Interviewer: What surface of the target does the binder cover?

Designer: The target is a bacterial ArsR/SmtB family transcription factor. The antibody Fv covers a helical patch, where charged side chains mix with small hydrophobic ones, and the strands beside it. Nothing here is measured: the structures and all effects on binding are computed predictions.

Interviewer: The target sequence is: MSHAPALTDREMTAIGKALADPRRFRMLREIAVAGTLCCQEMRATHPVSAATISHHMKELEAAGLVEIVRQGKFALLRFRQDTMQRYLGQLTGAFGAPLESCDD

The starting heavy and light chains are: VH: DVQLQESGPSLVKPSQTLSLTCSVTGDSITRGWWSWIRKFPGNRLEYMGFVSAYGSTAYNPSLKSRISITRDTSKNQYYLDLNSVTTEDTATYYCANHNMDYWGQGTLVTVSA VL: DIVLTQSPATLSVTPGNSVSLSCRASQSIDKLLHWYQQKSHESPRLLIKYASTLESGIPSRFSGSGSGTDFTLSINSVETEDFGMYFCQQRRDQNKTFGGGTKLEIK

Predicted starting complex, target first:
């Protein structure tokens, strides 16, 4: 049996904030489905400034959702599936039982 | 298990547009990034460009504005258009996913008068 | 553009012997290099990711090494099914250029 440590309330809030921006959410999805993405590819595929992309990547990194791997002057963007799975698991634990449907 | 298959004409006349289709099965094209690559006579490979999971594109600069990669998510297909072809565009054309661990079988396109 | 130079262009080997194939980049690409095999009448097959990570399903006789500008693909105890073309590809840029290839052939 393997355990990841539970996310703190602060960490849960940070992830929620990171996911709330529609542009940042799409960038995260692009990274997640690519597996690994170079920073140049992110810039080529989103119609925003390099500074805006850098801001969003820092927000995702700070939330633990993206790893930025620097190799000299280059950056790779990797999705942190482990963080996402912990987040989803804790949401399920907090809210997981679906309500019974109301009768007619 | 993702599968890719190229289709289109095997012969194109100079100055025309080369148009190819890649049909993807086993996953939705909205859940991946998709590329075109070609192999010239003499075994040289050239990366042509990609389309992202939500439709953004980037192209090999040597192909400049001659290339267009598009998709139809309802048919689960993506496309290559290469304008104003010459005999130097004769090659085997491949579609592949972003990581290039899945490739189509390739289709030879000959550009000849 | 990042230019990848593969050497030798052709390498003749007797099955059972080991070989090394070279790929040299015109500028540093750190470890952002993939290796592919292509046999006659087949599509390319991904062998090695990021200089040294073996792709799932690839035999352990294949290995990769290098960083920066100098990279090596090694094949220990070459088997008859290994003959064909080998290509390196840089993945530092969105224009993911390939090397010119090394043909591995039976001696």
């Amino acid at each position: 049996m393997s355990h990841a440590p539970a996310l703190t309330d602060r960490e849960m809030t940070a992830i929620g904030k990171a996911l709330a921006d529609p542009r940042r959410f799409r960038m995260l999805r692009e990274i997640a489905v690519a597996g690994t993405l170079c920073c140049q590819e992110m810039r080529a595929t989103h119609p925003v400034s390099a500074a805006t992309i850098s801001h969003h990547m820092k927000e995702l990194e700070a939330a633990g959702l993206v790893e930025i791997v620097r190799q000299g002057k280059f950056a790779l963007l990797r999705f942190r599936q482990d963080t996402m799975q912990r987040y989803l698991g804790q949401l399920t634990g907090a809210f997981g039982a679906p309500l019974e449907s109301c009768d007619d | 298990d993702v599968q890719l298959q190229e289709s289109g004409p095997s012969l194109v006349k100079p100055s025309q547009t080369l148009s190819l289709t890649c049909s993807v099965t086993g996953d939705s094209i909205t859940r991946g990034w998709w590329s075109w690559i070609r192999k010239f006579p003499g075994n040289r490979l050239e990366y042509m460009g990609f389309v992202s999971a939500y439709g953004s594109t980037a192209y090999n600069p040597s192909l400049k504005s001659r290339i267009s990669i598009t998709r139809d998510t309802s048919k689960n297909q993506y496309y290559l258009d290469l304008n104003s072809v010459t005999t130097e565009d004769t090659a085997t054309y491949y579609c592949a996913n972003h990581n290039m661990d899945y490739w189509g079988q390739g289709t030879l396109v000959t550009v000849s008068a | 553009d990042i230019v990848l130079t593969q050497s030798p262009a052709t390498l003749s080997v007797t099955p059972g012997n080991s070989v090394s194939l070279s790929c040299r980049a015109s500028q540093s690409i750190d470890k952002l290099l993939h290796w592919y095999q292509q046999k006659s009448h087949e599509s390319p097959r991904l062998l090695i990711k990021y200089a040294s990570t073996l792709e799932s399903g690839i035999p352990s006789r294949f290995s990769g090494s290098g960083s920066g500008t100098d990279f090596t693909l090694s094949i220990n105890s070459v088997e008859t099914e290994d003959f064909g073309m080998y290509f390196c590809q840089q993945r530092r840029d969105q224009n993911k250029t390939f090397g010119g290839g090394t043909k591995l052939e039976i001696k």

Numbering is sequential along each chain, not by an antibody scheme. Binder residues are marked heavy or light, and the rest are the target's. How does heavy W33R + Y54A do?

Designer: It ranks worse than the start, our baseline. Heavy Trp33 hydrogen-bonds to Glu30 and lies against Ala34, Leu37, Glu41 and Thr45, while heavy Tyr54 rests on Glu30. The variant has no reliable pose, perhaps because both aromatic surfaces go at once.

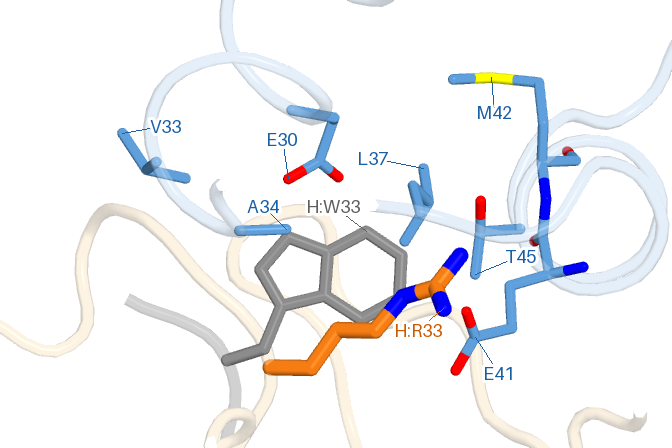
Heavy W33R near Glu30, Leu37 and Glu41, with old side chains gray, new ones orange and target residues blue. Here and below, any dashes link polar atoms that lie close in one sampled model; a bond that most other predictions lack is treated as absent in the text.

Interviewer: And heavy F50L + light S28F + light R92M?

Designer: That is predicted to diminish binding. In the baseline, heavy Phe50 meets Thr45, and light Arg92 leans on Phe74, which light Ser28 only grazes. The variant cannot be placed with confidence, so the cause is unclear.

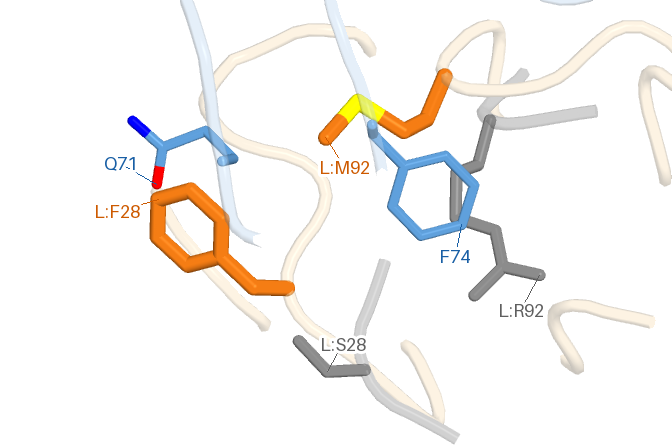
Light R92M + S28F beside Gln71 and Phe74.

Interviewer: What about light D30S + Q94S?

Designer: It ranks better and becomes the baseline. Light Ser30 adds a hydrogen bond to Gln71, which the aspartate only pressed against. Light Ser94 keeps the backbone bond to Gln40 and now packs against Glu41. Small polar side chains seem to fit here, though either mutation could be responsible.

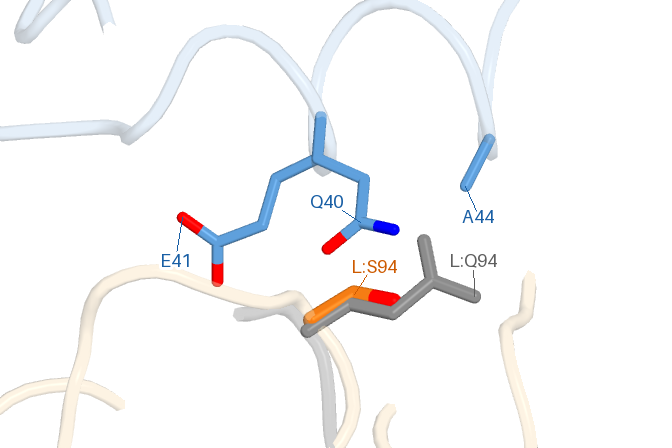
Light Q94S with Gln40, Glu41 and Ala44.

Interviewer: How does heavy R31S + W33L compare?

Designer: The pair is predicted to be deleterious. Heavy position 31 is marginal either way, but heavy Leu33 retains only Glu41 and Thr45 from the tryptophan's broad footprint. The pose shifts: heavy Ser52 and Ala53 lose their bonds to Glu30, while new contacts form with Ala44. In this setting, the large ring may hold the loops in place.

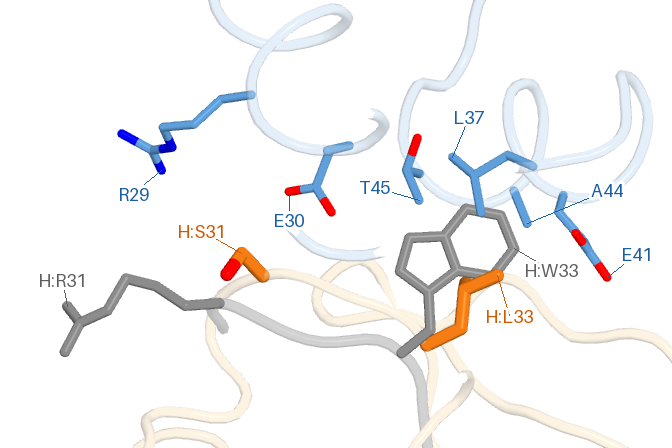
Heavy W33L + R31S near Glu30, Glu41 and Thr45, with the old binder laid onto the new pose.

Interviewer: Take heavy A58P + light S94Q.

Designer: It ranks far worse, with no trustworthy pose. Light position 94 simply regains its starting glutamine, so suspicion falls on the proline. Heavy Ala58 only brushes Ala44, but a rigid ring there could distort the backbone.

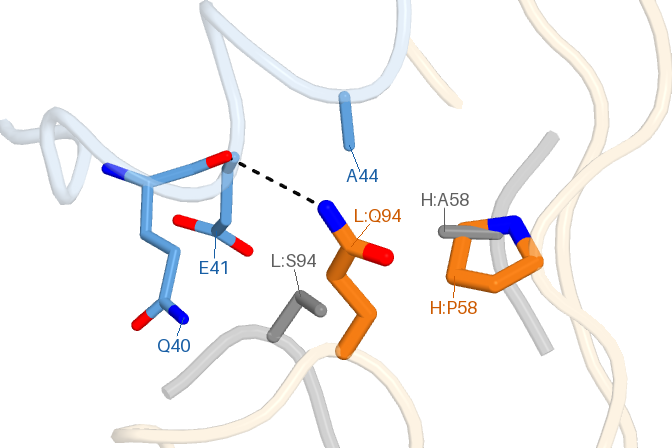
Light S94Q + heavy A58P near Gln40, Glu41 and Ala44.

Interviewer: What happens with heavy S52T + light Y50H?

Designer: They are predicted to diminish binding sharply, and the placement is uncertain. Heavy Ser52 bonds to Glu30, and light Tyr50 covers Thr36. Threonine's extra methyl might crowd the first contact, or histidine's smaller ring weaken the second.

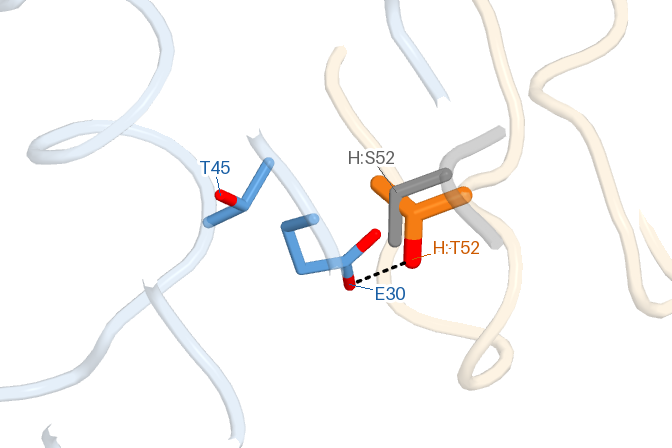
Heavy S52T beside Glu30 and Thr45.

Interviewer: And heavy F50Y + heavy S52N + light R91W?

Designer: This design ranks far worse and yields no dependable pose. The original residues sit at Thr45, at Glu30 and, loosely, at Cys38. Every replacement adds bulk, so crowding is plausible, but I cannot say where.

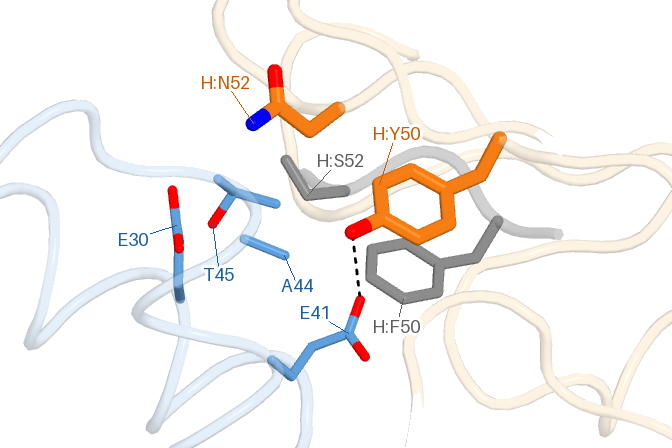
Heavy F50Y + S52N near Glu30, Glu41 and Thr45.

Interviewer: What about heavy R31S + S52N?

Designer: That is predicted to boost binding, so it is the new baseline. Heavy Asn52 keeps the hydrogen bond to Glu30, an amide being a good donor to a carboxylate, and heavy Ser31 stays peripheral. Heavy Ser56 switches its bond from the Thr45 backbone to Arg26, while heavy Trp33 and Ala53 each lose a bond to Glu30. These contacts don't explain the gain, but they suggest that the asparagine alone did not sink the previous design.

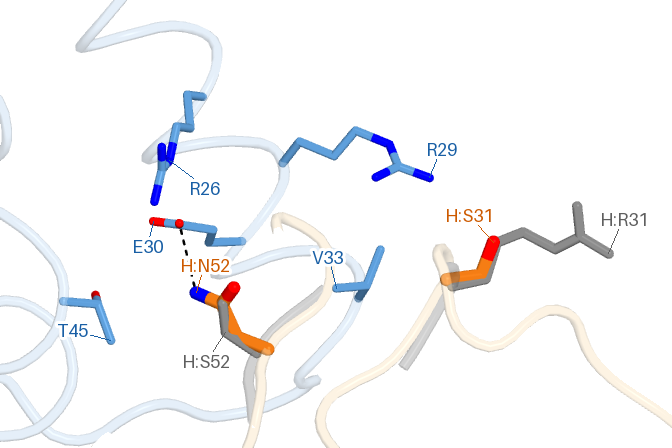
Heavy S52N + R31S with Arg26, Arg29, Glu30 and Val33.

Interviewer: How does heavy D101E + light D93A fare?

Designer: It ranks worse. Heavy position 101 has no lasting target contact with either acid, and light position 93 only skims Gln40, plus Cys38 as alanine. The interface offers no clear reason.

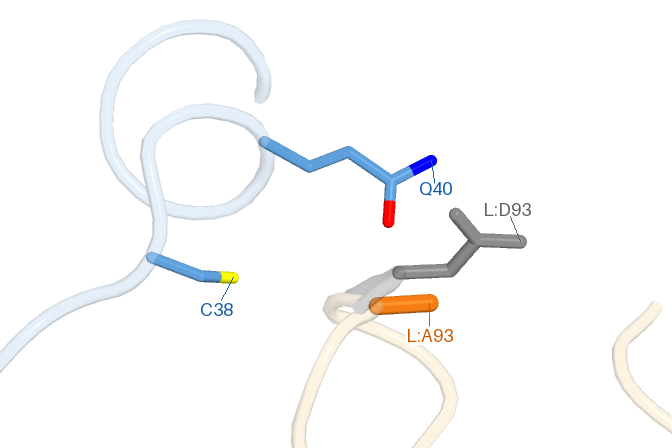
Light D93A beside Cys38 and Gln40.

Interviewer: And heavy A53D + Y54E?

Designer: They are predicted to be strongly deleterious, and no convincing pose emerges. Heavy Ala53 sits near Arg29 and Val33, and heavy Tyr54 lies across Arg26, Arg29 and Glu30. Acids might seem suited to those arginines, but they remove the ring and may repel Glu30.

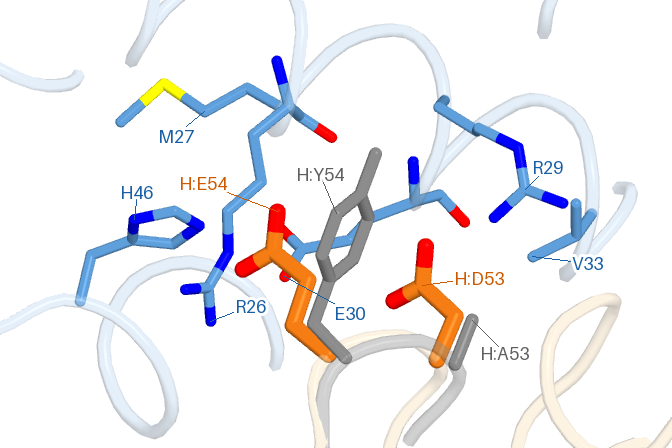
Heavy Y54E + A53D among Arg26, Arg29 and Glu30, laid onto the baseline's pose.

Interviewer: What does heavy H98F + light L32E do?

Designer: It ranks far worse. Heavy Phe98 trades histidine's hydrogen bond to Glu41 for packing against Ala34, Leu37 and Glu41. Light Glu32 stays on Leu76 and forms a salt bridge with Arg78. Elsewhere, bonds to Arg29, Glu30 and Gln71 disappear. Placing a charge against leucine may cost more than the bridge repays.

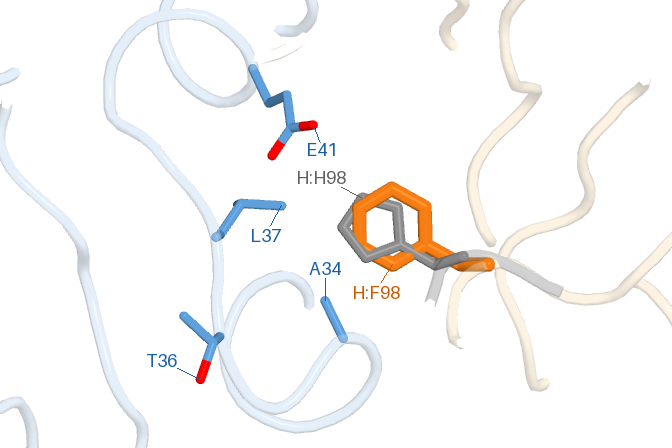
Heavy H98F with Ala34, Leu37 and Glu41.

Interviewer: Consider heavy W33L + heavy T57P + light R92M.

Designer: The combination is predicted to be neutral, so the baseline stays. Heavy Leu33 covers only Glu30, Val33 and Ala34, and heavy Pro57 hardly reaches the target. Light Met92 adds Gln71 to the Phe74 contact. Heavy Phe50 and Asn52 gain packing, perhaps offsetting lost bonds to Arg26, Glu30 and Glu41.

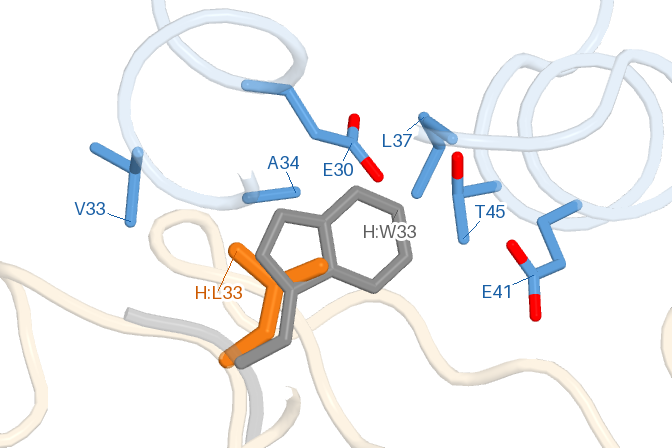
Heavy W33L near Glu30, Val33, Ala34 and Leu37.

Interviewer: And heavy A53L + heavy H98F + light R92M?

Designer: This ranks better, and all three carry forward. Heavy Leu53 packs against Glu30 and Val33, where alanine made little contact. Heavy Phe98 again covers Ala34, Leu37 and Glu41, and heavy Asn99 gains a bond to the Ala34 backbone. Light Met92 spreads over Gln71, Phe74 and Leu76. Fuller hydrophobic contact probably helps, though no mutation is isolated. The result also points to light Glu32 as the earlier liability.

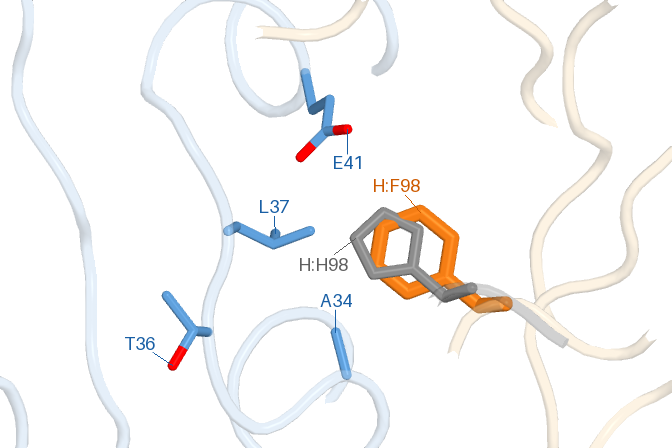
Heavy H98F beside Ala34, Thr36, Leu37 and Glu41.

Interviewer: What about light I29D + D93Y + S94N?

Designer: It ranks about level, and we keep the baseline. Light position 29 stays off the target, light Tyr93 meets Phe74 as the aspartate did, and light Asn94 bonds to the backbone of Gln40 and Glu41. Much the same surface is covered.

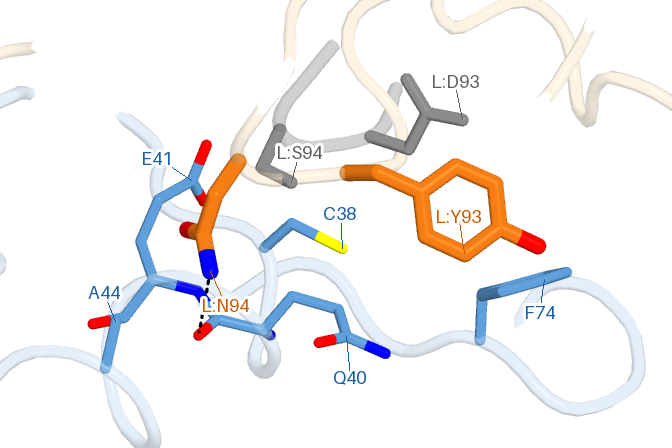
Light S94N + D93Y near Gln40, Glu41 and Phe74.

Interviewer: How does heavy W33L + T57P do on this baseline?

Designer: Here it is predicted to be beneficial and becomes the baseline. Heavy Leu33 keeps only Glu30 and Val33, and heavy Pro57 stays at the margin. Heavy Asn52 now packs against Glu30 and Thr45, and heavy Tyr54 leaves Arg29 and Glu30 while bonding to the Arg26 backbone. The earlier design with this pair lacked heavy Leu53 and Phe98. With the phenylalanine covering Ala34 and Leu37, the tryptophan may have become dispensable.

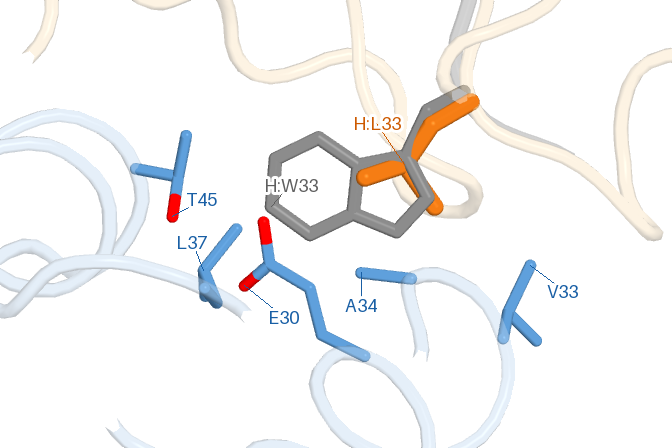
Heavy W33L with Glu30, Val33, Ala34 and Thr45.

Interviewer: And heavy N52K + L53F + Y54L?

Designer: That is predicted to diminish binding greatly. Heavy Lys52 forms a salt bridge with Glu30 and bonds to Thr45 and His46. However, heavy positions 33 and 53 lose their packing on Glu30, and heavy Leu54 lacks tyrosine's bond to Arg26. Those losses, or the cost of burying lysine, may outweigh the new polar contacts.

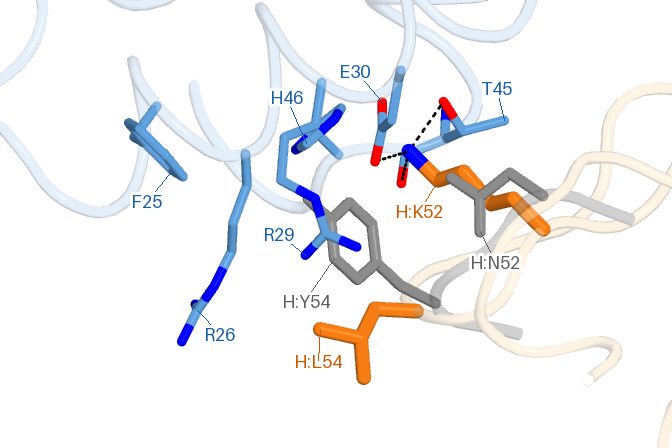
Heavy N52K + Y54L near Arg26, Glu30, Thr45 and His46.

Interviewer: What of heavy L53H + heavy Y54E + light M92V?

Designer: It ranks far worse. Heavy His53 keeps leucine's neighbors, Arg29 and Glu30, and heavy Glu54 swaps the backbone bond for a salt bridge to Arg26. The shorter light Val92 reaches Phe74 but not Gln71, and bonds to Thr36 and Thr45 vanish elsewhere. The charge pair seemingly cannot make up for these losses.

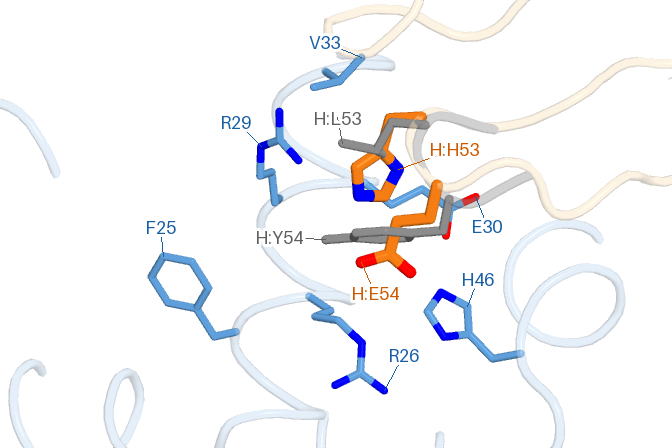
Heavy L53H + Y54E beside Arg26, Arg29 and Glu30.

Interviewer: And heavy L33K + N52R?

Designer: The pair is predicted to be highly deleterious, leaving the pose unresolved. Heavy Leu33 and Asn52 both fit against Glu30. Two long, positive side chains there may crowd and repel each other.

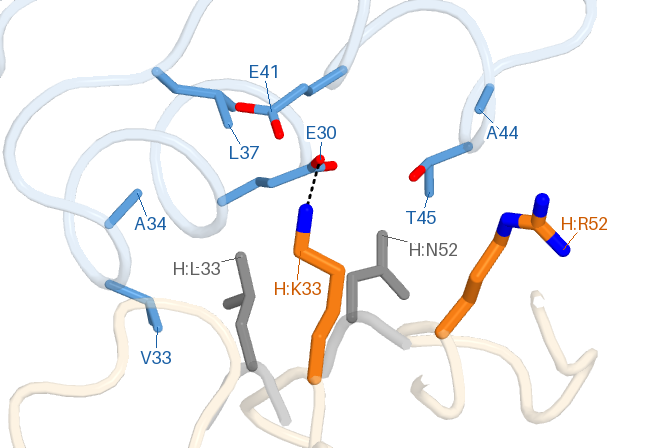
Heavy L33K + N52R around Glu30, Val33 and Thr45.

Interviewer: Which design is best overall?

Designer: The one carrying heavy R31S + W33L + S52N + A53L + T57P + H98F and light D30S + R92M + Q94S. It ranks far better than the start, with a confidently predicted interface.

Its sequences are: VH: DVQLQESGPSLVKPSQTLSLTCSVTGDSITSGLWSWIRKFPGNRLEYMGFVNLYGSPAYNPSLKSRISITRDTSKNQYYLDLNSVTTEDTATYYCANFNMDYWGQGTLVTVSA VL: DIVLTQSPATLSVTPGNSVSLSCRASQSISKLLHWYQQKSHESPRLLIKYASTLESGIPSRFSGSGSGTDFTLSINSVETEDFGMYFCQQRMDSNKTFGGGTKLEIK

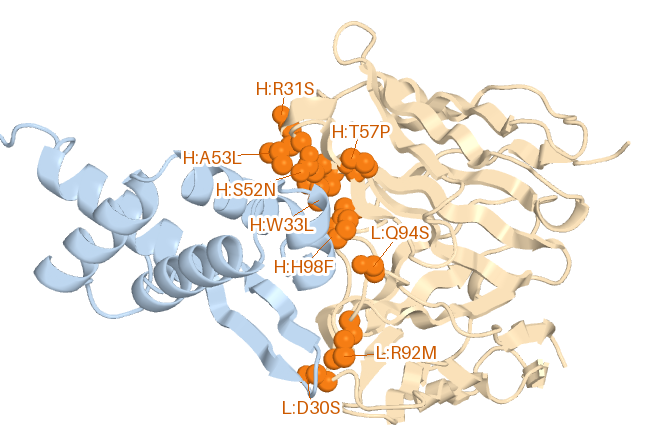
The final complex, with the target pale blue, the binder pale orange and changed side chains as orange spheres.

Interviewer: What does this target want from a binder?

Designer: The predictions favor close packing with neutral hydrogen bonds. Around Glu30, that means a small donor such as asparagine at heavy 52, flanked by leucines at heavy 33 and 53, with tyrosine at heavy 54 against Arg26. Ala34, Leu37 and Glu41 suit an aromatic cover, from tryptophan at heavy 33 or phenylalanine at heavy 98. Heavy Phe50 and Ser56 hold Thr45.

On the light chain, they favor methionine at 92 over Gln71 and Phe74, leucine at 32 on Leu76, tyrosine at 50 on Thr36 and a small polar residue at 94 by Gln40. Light Lys96 retains its salt bridge to Glu41.

They disfavor adding charges just to pair with the target's: designs with acids at heavy 53, heavy 54 or light 32, or long basic residues at heavy 33 or 52, all rank worse. Since mutations always come in groups, these preferences are inferences, and they can depend on neighboring residues.